# Designing an antibody Fv against a P-II family nitrogen regulator

The target is the P-II family nitrogen regulator of Kiloniella laminariae.

Target sequence: MSDKKQPKLVVIITESVIETTLLTDLEVLGVKGFTISDVRGRGHRGTRAGEWGIDGNIRIEIVCGESLSDQILAFLEQKYYDNYAMITYCSDVSVIRPEKFLG

Starting Fv, with VH and VL each numbered sequentially: VH: QVQLQESGPGLVKPSETLSLTCTVSGGSMILYLWSWIRQPPGKGLEWIGYINSQGTAYYNPSLRSRVTISVDTSKNQFSLKLSSVTAADTAVYYCARINLLYIGSPGVIDIWGQGTMVTVSS VL: DIQMTQSPSSLSASVGDRVTITCQASQDIDRYLNWYQQKPGKAPKLLIYDASKLETGVPSRFSGSGSGTDFTFTISSLQPEDIATYYCQQMKGTEITFGLGTKVDIK

The two are predicted to dock like this:
């Protein structure tokens, strides 16, 4: 039994060109559901030099349990953060029928 | 350095269940996929399936009805069960790590166990 | 299901020869194709990933090219230690498929 039954919202904002590879990675890590939207914005490049355009971005939203959210964040840091324009954050959320998201 | 070692019976009777365990040493199972691959004598490689550390598995469609892969992260192990075996299941069975961290790639098999021969015979 | 057609099934060449092996995917797999070497009695070893990128520690005589459905693996100057069977492998999505292998021998 999970000690903390707190659903998490993981948000990933990144380049649309990596959508296919990123979604496959998330699926094999255990993500079962997500929402994707096309978004526009301006932000700073990550830890490496480069330009992040206003267009051609996606926002991916994932509701999941704490263990999977931690794994997603660690995975993105290792594979994506130094190589692509990406912002990722996690927050606590309340959802209807939370047992479906906590595993 | 990460090492993989297969273990289990080398002889299985027809119609029974083939059962193997892979022990992972020198590294964490988190953020990788853990795969079984087999090779009949003198033939090519056949992917059986893989599992992540959360317990989600994907299987070769041709074997899906007979195969179960499980993971036990507390023991740093993952396992294979293949039911209703026949002589056609005689093969060297490899456990392997699929590394998702290769840039621009969905995943590559970067570490293999040494393989274990399983013979299905009366 | 994505099928991989690998050719030839076997070949013999002299030391120093250029060796070429091809794989064709039944549908577009982008560049999501890897090449492995398996020496007799040993587990396979990764040589090339993402169609053309050389794995660390792999000699530069090995190379790969292609995208979409047609892929080529080349040994620029065959050496005696290159006697092995070579496999292509795709992972466009969640399923993995290997080619049937190419056995490379020295004349």

Every structure here is computed, and every binding outcome is inferred from those predictions rather than measured.

1. The first step makes VL G93N in the starting Fv, which serves as the running best. This CDR-L3 glycine only grazes target T24. Predicted binding is essentially unchanged. Asparagine makes the same marginal contact, suggesting that there is room for a side chain here but little for this one to grip. The substitution is not kept.

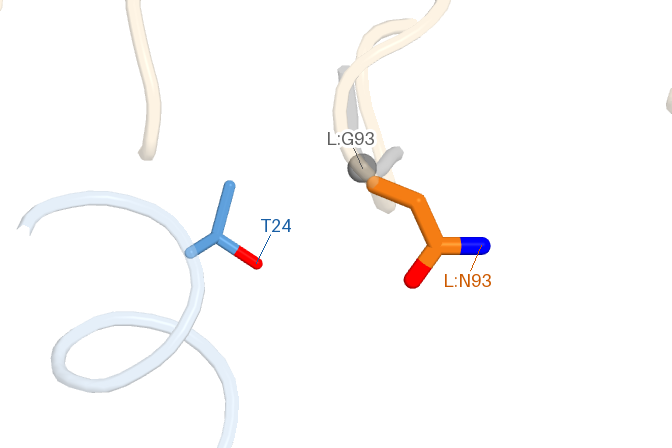
VL G93N beside target T24, with the old side chain gray, the new one orange and target residues blue, as in all close-ups. Here and below, any dashes link polar atoms that lie close in one sampled model; some don't hold up in repeat predictions, and the text doesn't count them.

2. VH L100E replaces a CDR-H3 leucine that rests against target V28, L29 and F75 while its backbone hydrogen-bonds to target K79. The substitution is predicted to weaken binding greatly and is dropped. The variant cannot be placed reliably on the target, so its contacts are unknown. A likely cause is the cost of stripping water from a carboxylate to bury it among nonpolar side chains.

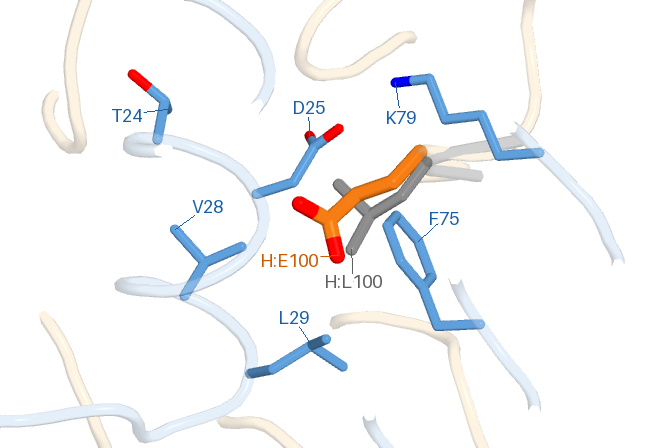
VH L100E with target T24, D25, V28, L29, F75 and K79.

3. VH T56S + G104N alters two peripheral residues: the CDR-H2 threonine brushes target G30 and K32, and the CDR-H3 glycine brushes target Y84. The predicted effect is about neutral, and neither is kept. VH S56 now hydrogen-bonds to target K32, and VH N104 to target Y84. Such bonds may gain little because they replace bonds that the same groups would make with water.

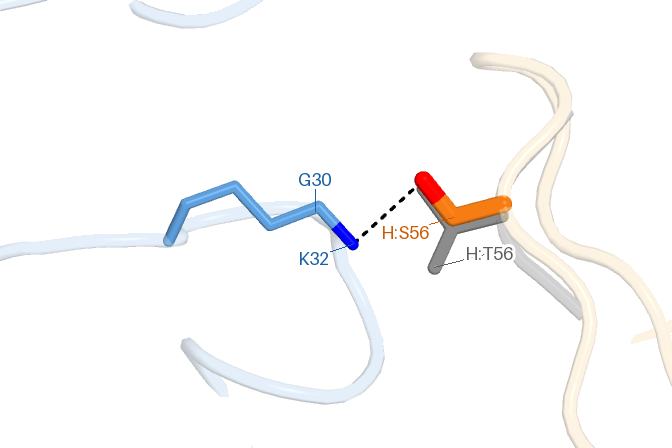
VH T56S with target G30 and K32.

4. Next comes VH L33W + L100F + S105G. In CDR-H1, VH L33 contacts target V28; VH L100 covers target V28, L29 and F75; and the VH S105 backbone bonds to target K79. The combination is predicted to diminish binding and is set aside. The tryptophan reaches target V28 and L29, but the phenylalanine loses L29 and the glycine loses the K79 bond. VH Y50 and N52 also give up contacts with target V28, and VH L31 shifts from target Q71 to Q78. Two large rings may crowd the patch, although no single substitution can be blamed.

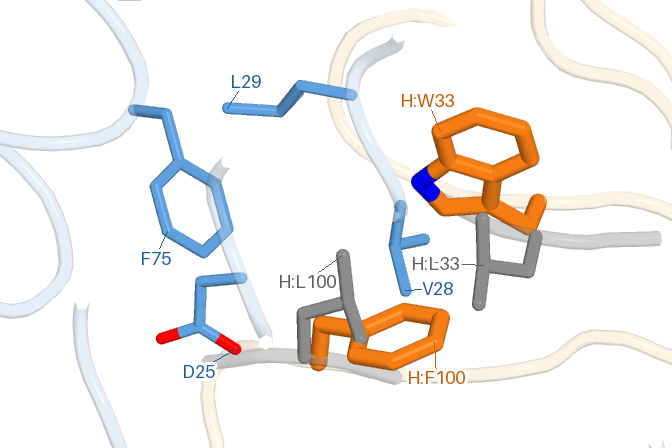
VH L33W + L100F with target D25, V28, L29 and F75.

5. In VH Y50V + Y58F + L101R, the old residues respectively touch target V28, hydrogen-bond to the backbone of target E27, and lie against target F75 and Q78. Predicted binding is reduced, so the running best stands. The valine makes no consistent contact, the phenylalanine trades the hydrogen bond for contact with target V28, and the arginine bonds to target Q78 but leaves F75. VH I103 also loses target N83, and VH S105 its bond to target K79. These scattered losses plausibly add up.

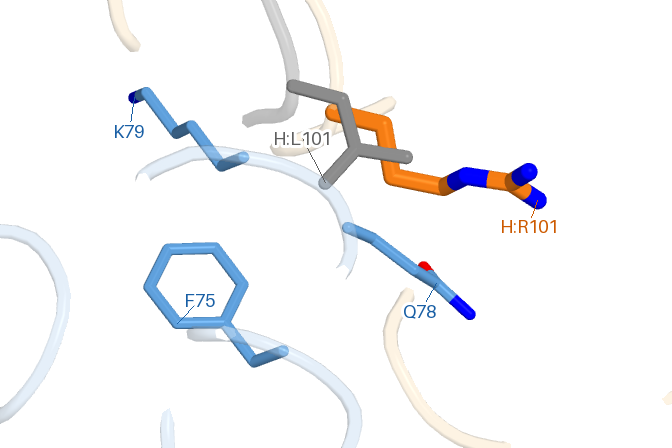
VH L101R with target F75, Q78 and K79.

6. VH L100N returns to the leucine that covers target V28, L29 and F75. Predicted binding stays about the same, and leucine is retained. Asparagine keeps the contact with target F75 and the backbone bond to target K79, but loses V28 and L29. The contacts do not explain why this costs so little. The contrast with glutamate suggests that the site tolerates a small neutral amide far better than a negative charge.

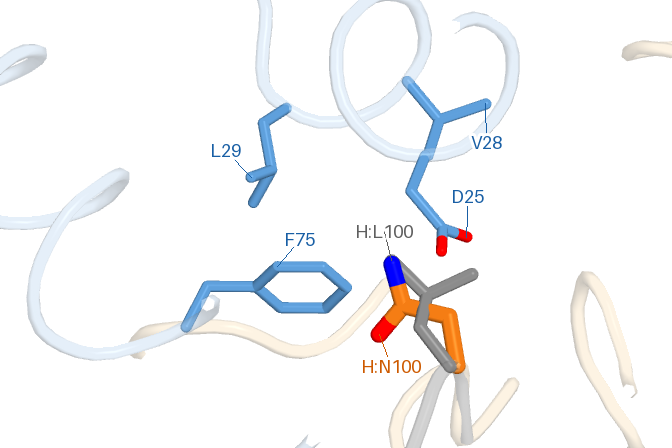
VH L100N with target D25, V28, L29 and F75.

7. VH N52V + Q54Y changes CDR-H2, where the asparagine bonds to the backbone of target V28 and L29, and the glutamine bonds to target S67 and touches Q71. There is no appreciable change in predicted binding, and the pair is not adopted. Valine lies against target L29, while tyrosine bonds to that residue's backbone and contacts target L68 and Q71. VL M91 gains target V28, and VH L31 moves from target Q71 to Q78. The new interactions appear to offset the lost ones.

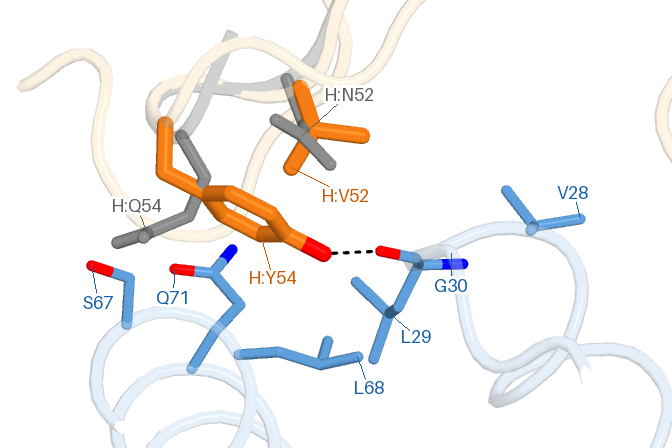
VH N52V + Q54Y, with the old binder laid onto the new pose, beside target V28, L29, G30, S67, L68 and Q71.

8. VH N52D + L101F replaces that same backbone-binding asparagine along with the leucine beside target F75 and Q78. The pair is predicted to destabilize the complex severely and is discarded. No dependable binding geometry emerges. Aspartate cannot donate side-chain hydrogen bonds to backbone carbonyls as asparagine can, and phenylalanine may be too bulky for its site, so either could be responsible.

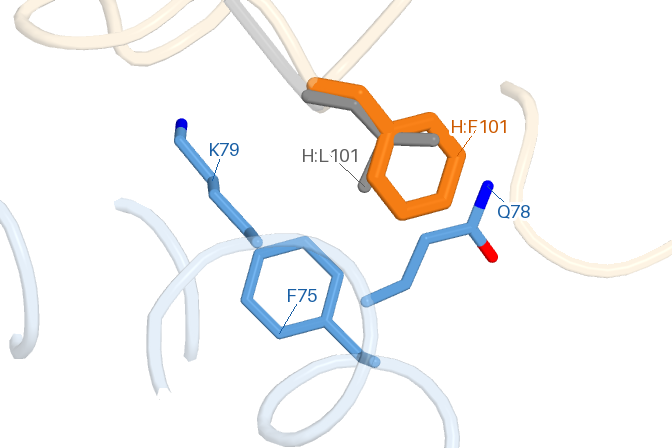
VH L101F with target F75, Q78 and K79.

9. VH L33G + I103L involves the leucine touching target V28 and a CDR-H3 isoleucine lying against target K79, N83 and Y84. The predicted effect is strongly negative, and neither substitution is kept. The modelled complex is too uncertain to supply contacts. Glycine might loosen the end of CDR-H1, or leucine's different branching might fit poorly at VH 103; this step cannot separate the two.

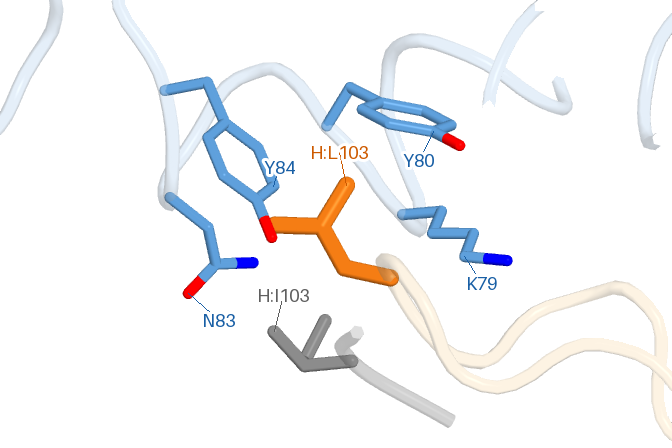
VH I103L, with the variant laid onto the earlier design's pose, beside target K79, Y80, N83 and Y84.

10. VH L100N + L101V replaces adjacent leucines that together cover target V28, L29, F75 and Q78. Predicted binding is sharply reduced, and both leucines stay. Asparagine makes the same contacts as in step 6, valine touches target F75, Q78 and K79, and VH Y50 loses target V28. These contacts hardly account for so large a drop. Since VH L100N alone is neutral, the result points to the valine, either by itself or because the loop cannot spare both leucines at once.

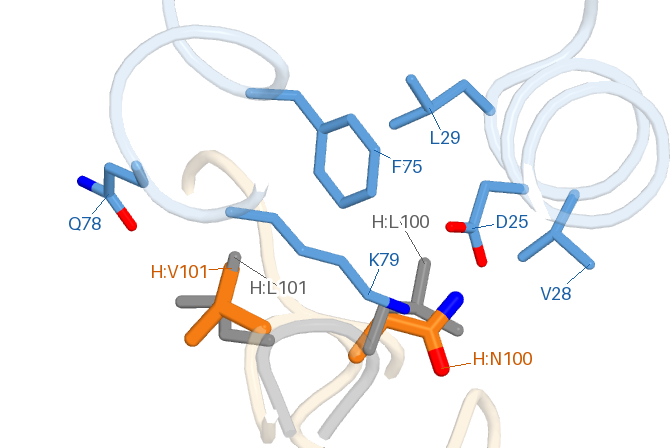
VH L100N + L101V with target D25, V28, L29, F75, Q78 and K79.

11. VH L100I exchanges the leucine over target V28, L29 and F75 for its isomer. The substitution is predicted to strengthen binding, and this variant becomes the running best. Isoleucine touches the same residues and keeps the backbone bond to target K79, so the contacts alone do not explain the gain. Branching closer to the backbone may fit the patch more snugly or steady the loop.

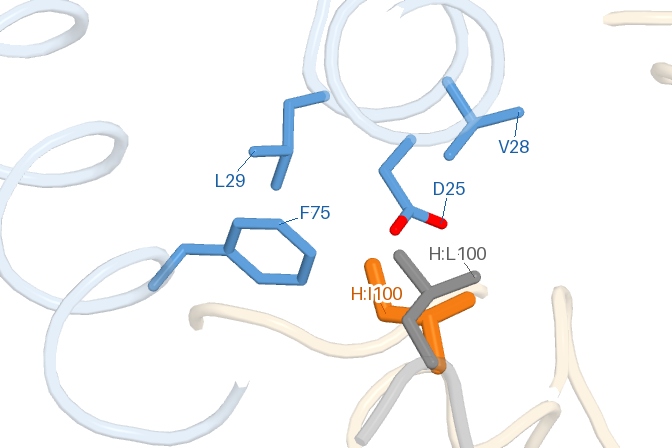
VH L100I with target D25, V28, L29 and F75.

12. VH L33I + S53V + G104N is made on this new background. The leucine contacts target V28, the serine hydrogen-bonds to target Q71, and the glycine skims target K79 and Y84. Predicted binding is roughly unchanged, and the set is not carried forward. Isoleucine keeps target V28, valine forfeits the Q71 bond, and asparagine again bonds to Y84. Nearby, VH I30 swaps its packing against target Q71 for a backbone hydrogen bond, VH N52 gains packing with target L29, and VH Y50 loses target V28. Gains and losses seem to cancel.

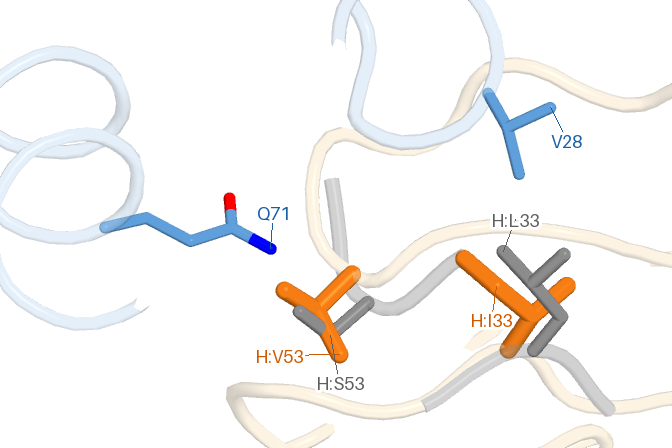
VH L33I + S53V with target V28 and Q71.

13. VH L33A + VL D30E + VL Y32F spans both chains. VH L33 touches target V28; in CDR-L1, VL D30 has no persistent partner and VL Y32 hydrogen-bonds to target T21. The combination is predicted to boost binding, and all three enter the running best. Alanine scarcely reaches target V28, while glutamate grazes target T20 and phenylalanine settles against it. VH I100 adds target D25, VH N52 adds packing with target L29, and the VH Y102 backbone bonds to target K79. The smaller VH 33 may let neighboring loops seat more closely, but its share of the gain is unknown.

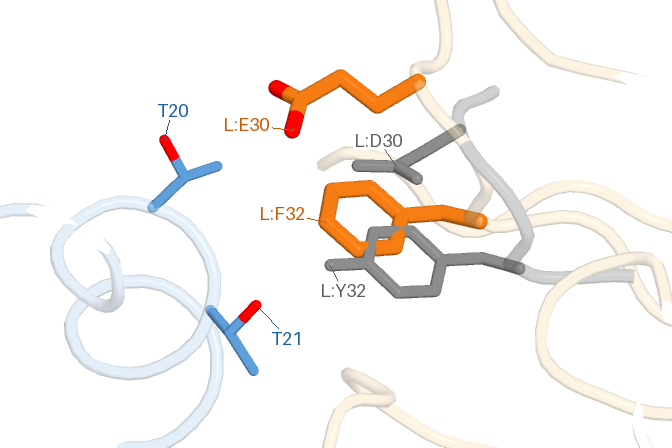
VL D30E + Y32F with target T20 and T21.

14. VH P106G + VL K92Y replaces a CDR-H3 proline resting on target T24 and a CDR-L3 lysine in faint contact with target T20 and T24. Predicted binding is improved, and both are carried forward. Glycine only brushes target T21, tyrosine lies against target T20, and VL F32 extends to T21, although VH I103 loses target K79. Fuller aromatic coverage of this end of the target helix may help, as may a less constrained CDR-H3; neither substitution is tested alone.

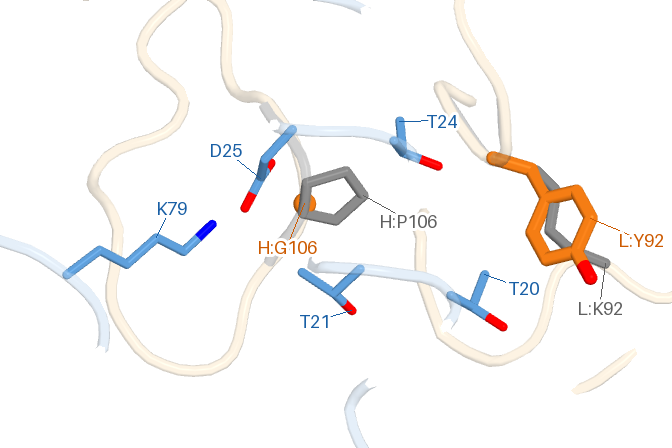
VH P106G + VL K92Y with target T20, T21, T24, D25 and K79.

15. The next step is VH I100F + VH Y102G + VL G93A. The isoleucine contacts target D25, V28, L29 and F75, while the tyrosine lightly touches target K79 and the glycine target T24. The set is predicted to diminish binding greatly and is rejected. No trustworthy arrangement of the complex is found. A ring at VH 100 is suspect, as in step 4, but glycine at VH 102 could also make the loop too mobile.

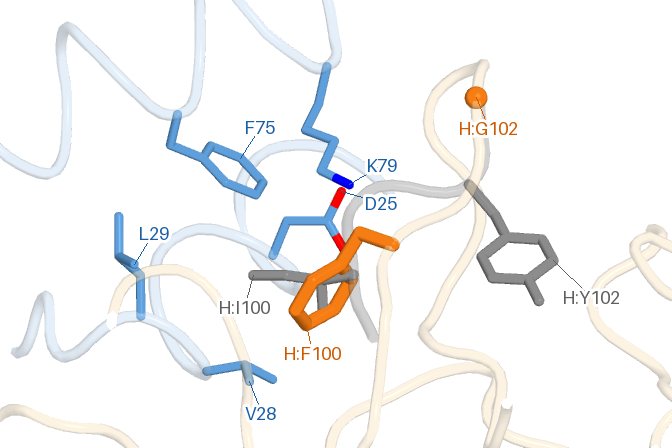
VH I100F + Y102G with target D25, V28, L29, F75 and K79.

16. VH I100Y changes only the isoleucine covering target D25, V28, L29 and F75. The predicted effect is large and negative, so isoleucine remains. Tyrosine keeps target V28, F75 and the backbone bond to K79, but loses D25 and L29. Farther away, VH T56 leaves target G30 and VL F32 leaves target T21. Because asparagine is tolerated here with less packing, the likely problem is a ring too large to fit without displacing the Fv.

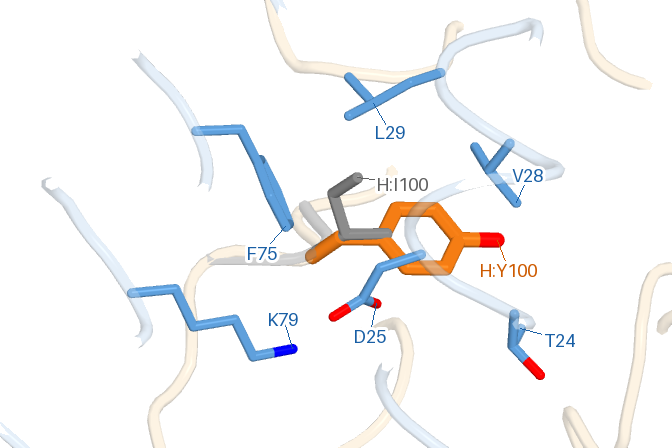
VH I100Y with target T24, D25, V28, L29, F75 and K79.

17. VH L101T + G106Q alters the leucine against target F75 and the glycine near target T21. The pair is predicted to weaken binding and is not kept. Threonine contacts target F75 and Q78, and glutamine reaches target T24, but VL F32 loses target T21 and VL T94 loses target E27. The added VH contacts may come at the expense of VL seating, and threonine offers target F75 less nonpolar surface.

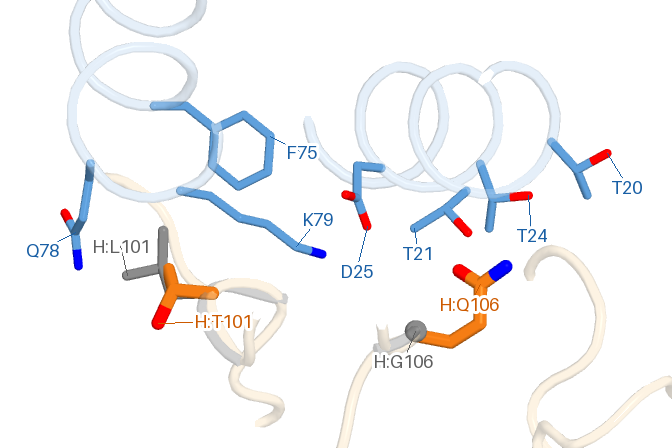
VH L101T + G106Q with target T20, T21, T24, D25, F75, Q78 and K79.

18. In VH I30N + T56D + Y58K, the old residues respectively touch target Q71, touch target G30 and bond to the backbone of target E27. Predicted binding is about level, and the running best stands. Asparagine hydrogen-bonds to target Q71, while aspartate and lysine form salt bridges with target K32 and E27. Meanwhile, VH Q54 loses its packing with target Q71, and VL F32 loses target T20 and T21. These losses and the cost of desolvating charges may absorb any benefit.

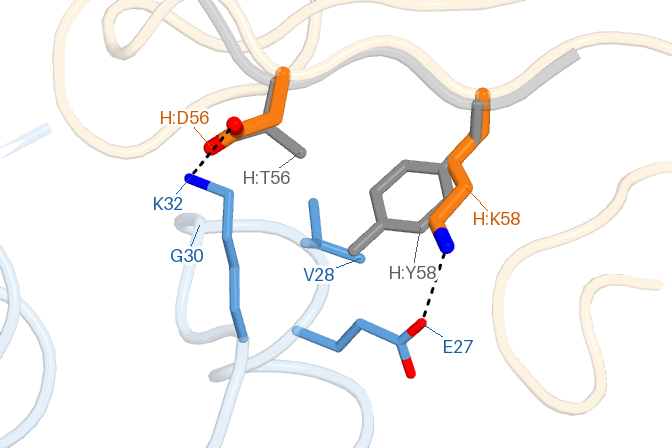
VH T56D + Y58K with target E27, V28, G30 and K32.

The best design overall comes from step 14 and carries VH L33A + L100I + P106G and VL D30E + Y32F + K92Y. Its predicted binding is greatly improved over the start, and its interface is modelled with confidence.

Final Fv: VH: QVQLQESGPGLVKPSETLSLTCTVSGGSMILYAWSWIRQPPGKGLEWIGYINSQGTAYYNPSLRSRVTISVDTSKNQFSLKLSSVTAADTAVYYCARINILYIGSGGVIDIWGQGTMVTVSS VL: DIQMTQSPSSLSASVGDRVTITCQASQDIERFLNWYQQKPGKAPKLLIYDASKLETGVPSRFSGSGSGTDFTFTISSLQPEDIATYYCQQMYGTEITFGLGTKVDIK

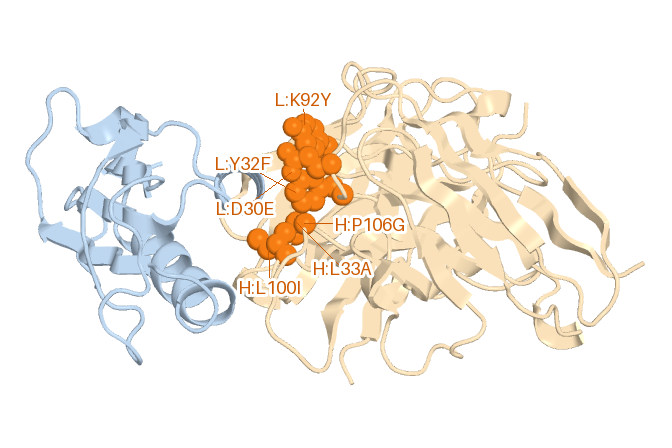
The whole final complex, with the target pale blue, the Fv pale orange and side chains that differ from the start as orange spheres.

Against this target, the predictions favor medium-sized aliphatic side chains over the nonpolar patch of target V28, L29 and F75. Isoleucine is the best residue tried at VH 100 and supplies the only gain traced to a single substitution. Asparagine can stand in for leucine there, whereas glutamate and tyrosine are strongly disfavored, and phenylalanine appears only in combinations predicted to weaken binding. Leucine is the safest choice at VH 101, since every variant replacing it fares worse, though always alongside other changes. Alanine is compatible with VH 33, while glycine and tryptophan occur only in unfavorable sets.

Around this patch, the best model retains hydrogen bonds from VH N52 and Y58 to the backbone of target E27 to L29, from VH S53 and Q54 to target Q71 and S67, and from the VH I100 and S105 backbones to target K79. VH I30, L31, Y50 and I103 add packing. Several of the polar contacts can be exchanged at little predicted cost, but extra peripheral hydrogen bonds and salt bridges bring no net gain in the combinations tried.

At target T20 and T21, the predictions favor the sets that supply aromatic VL F32 and Y92, accompanied by VL E30 and a glycine at VH 106. Above all, they favor side chains that fit the central patch without excess bulk or buried negative charge, leaving both VH and VL seated on the target.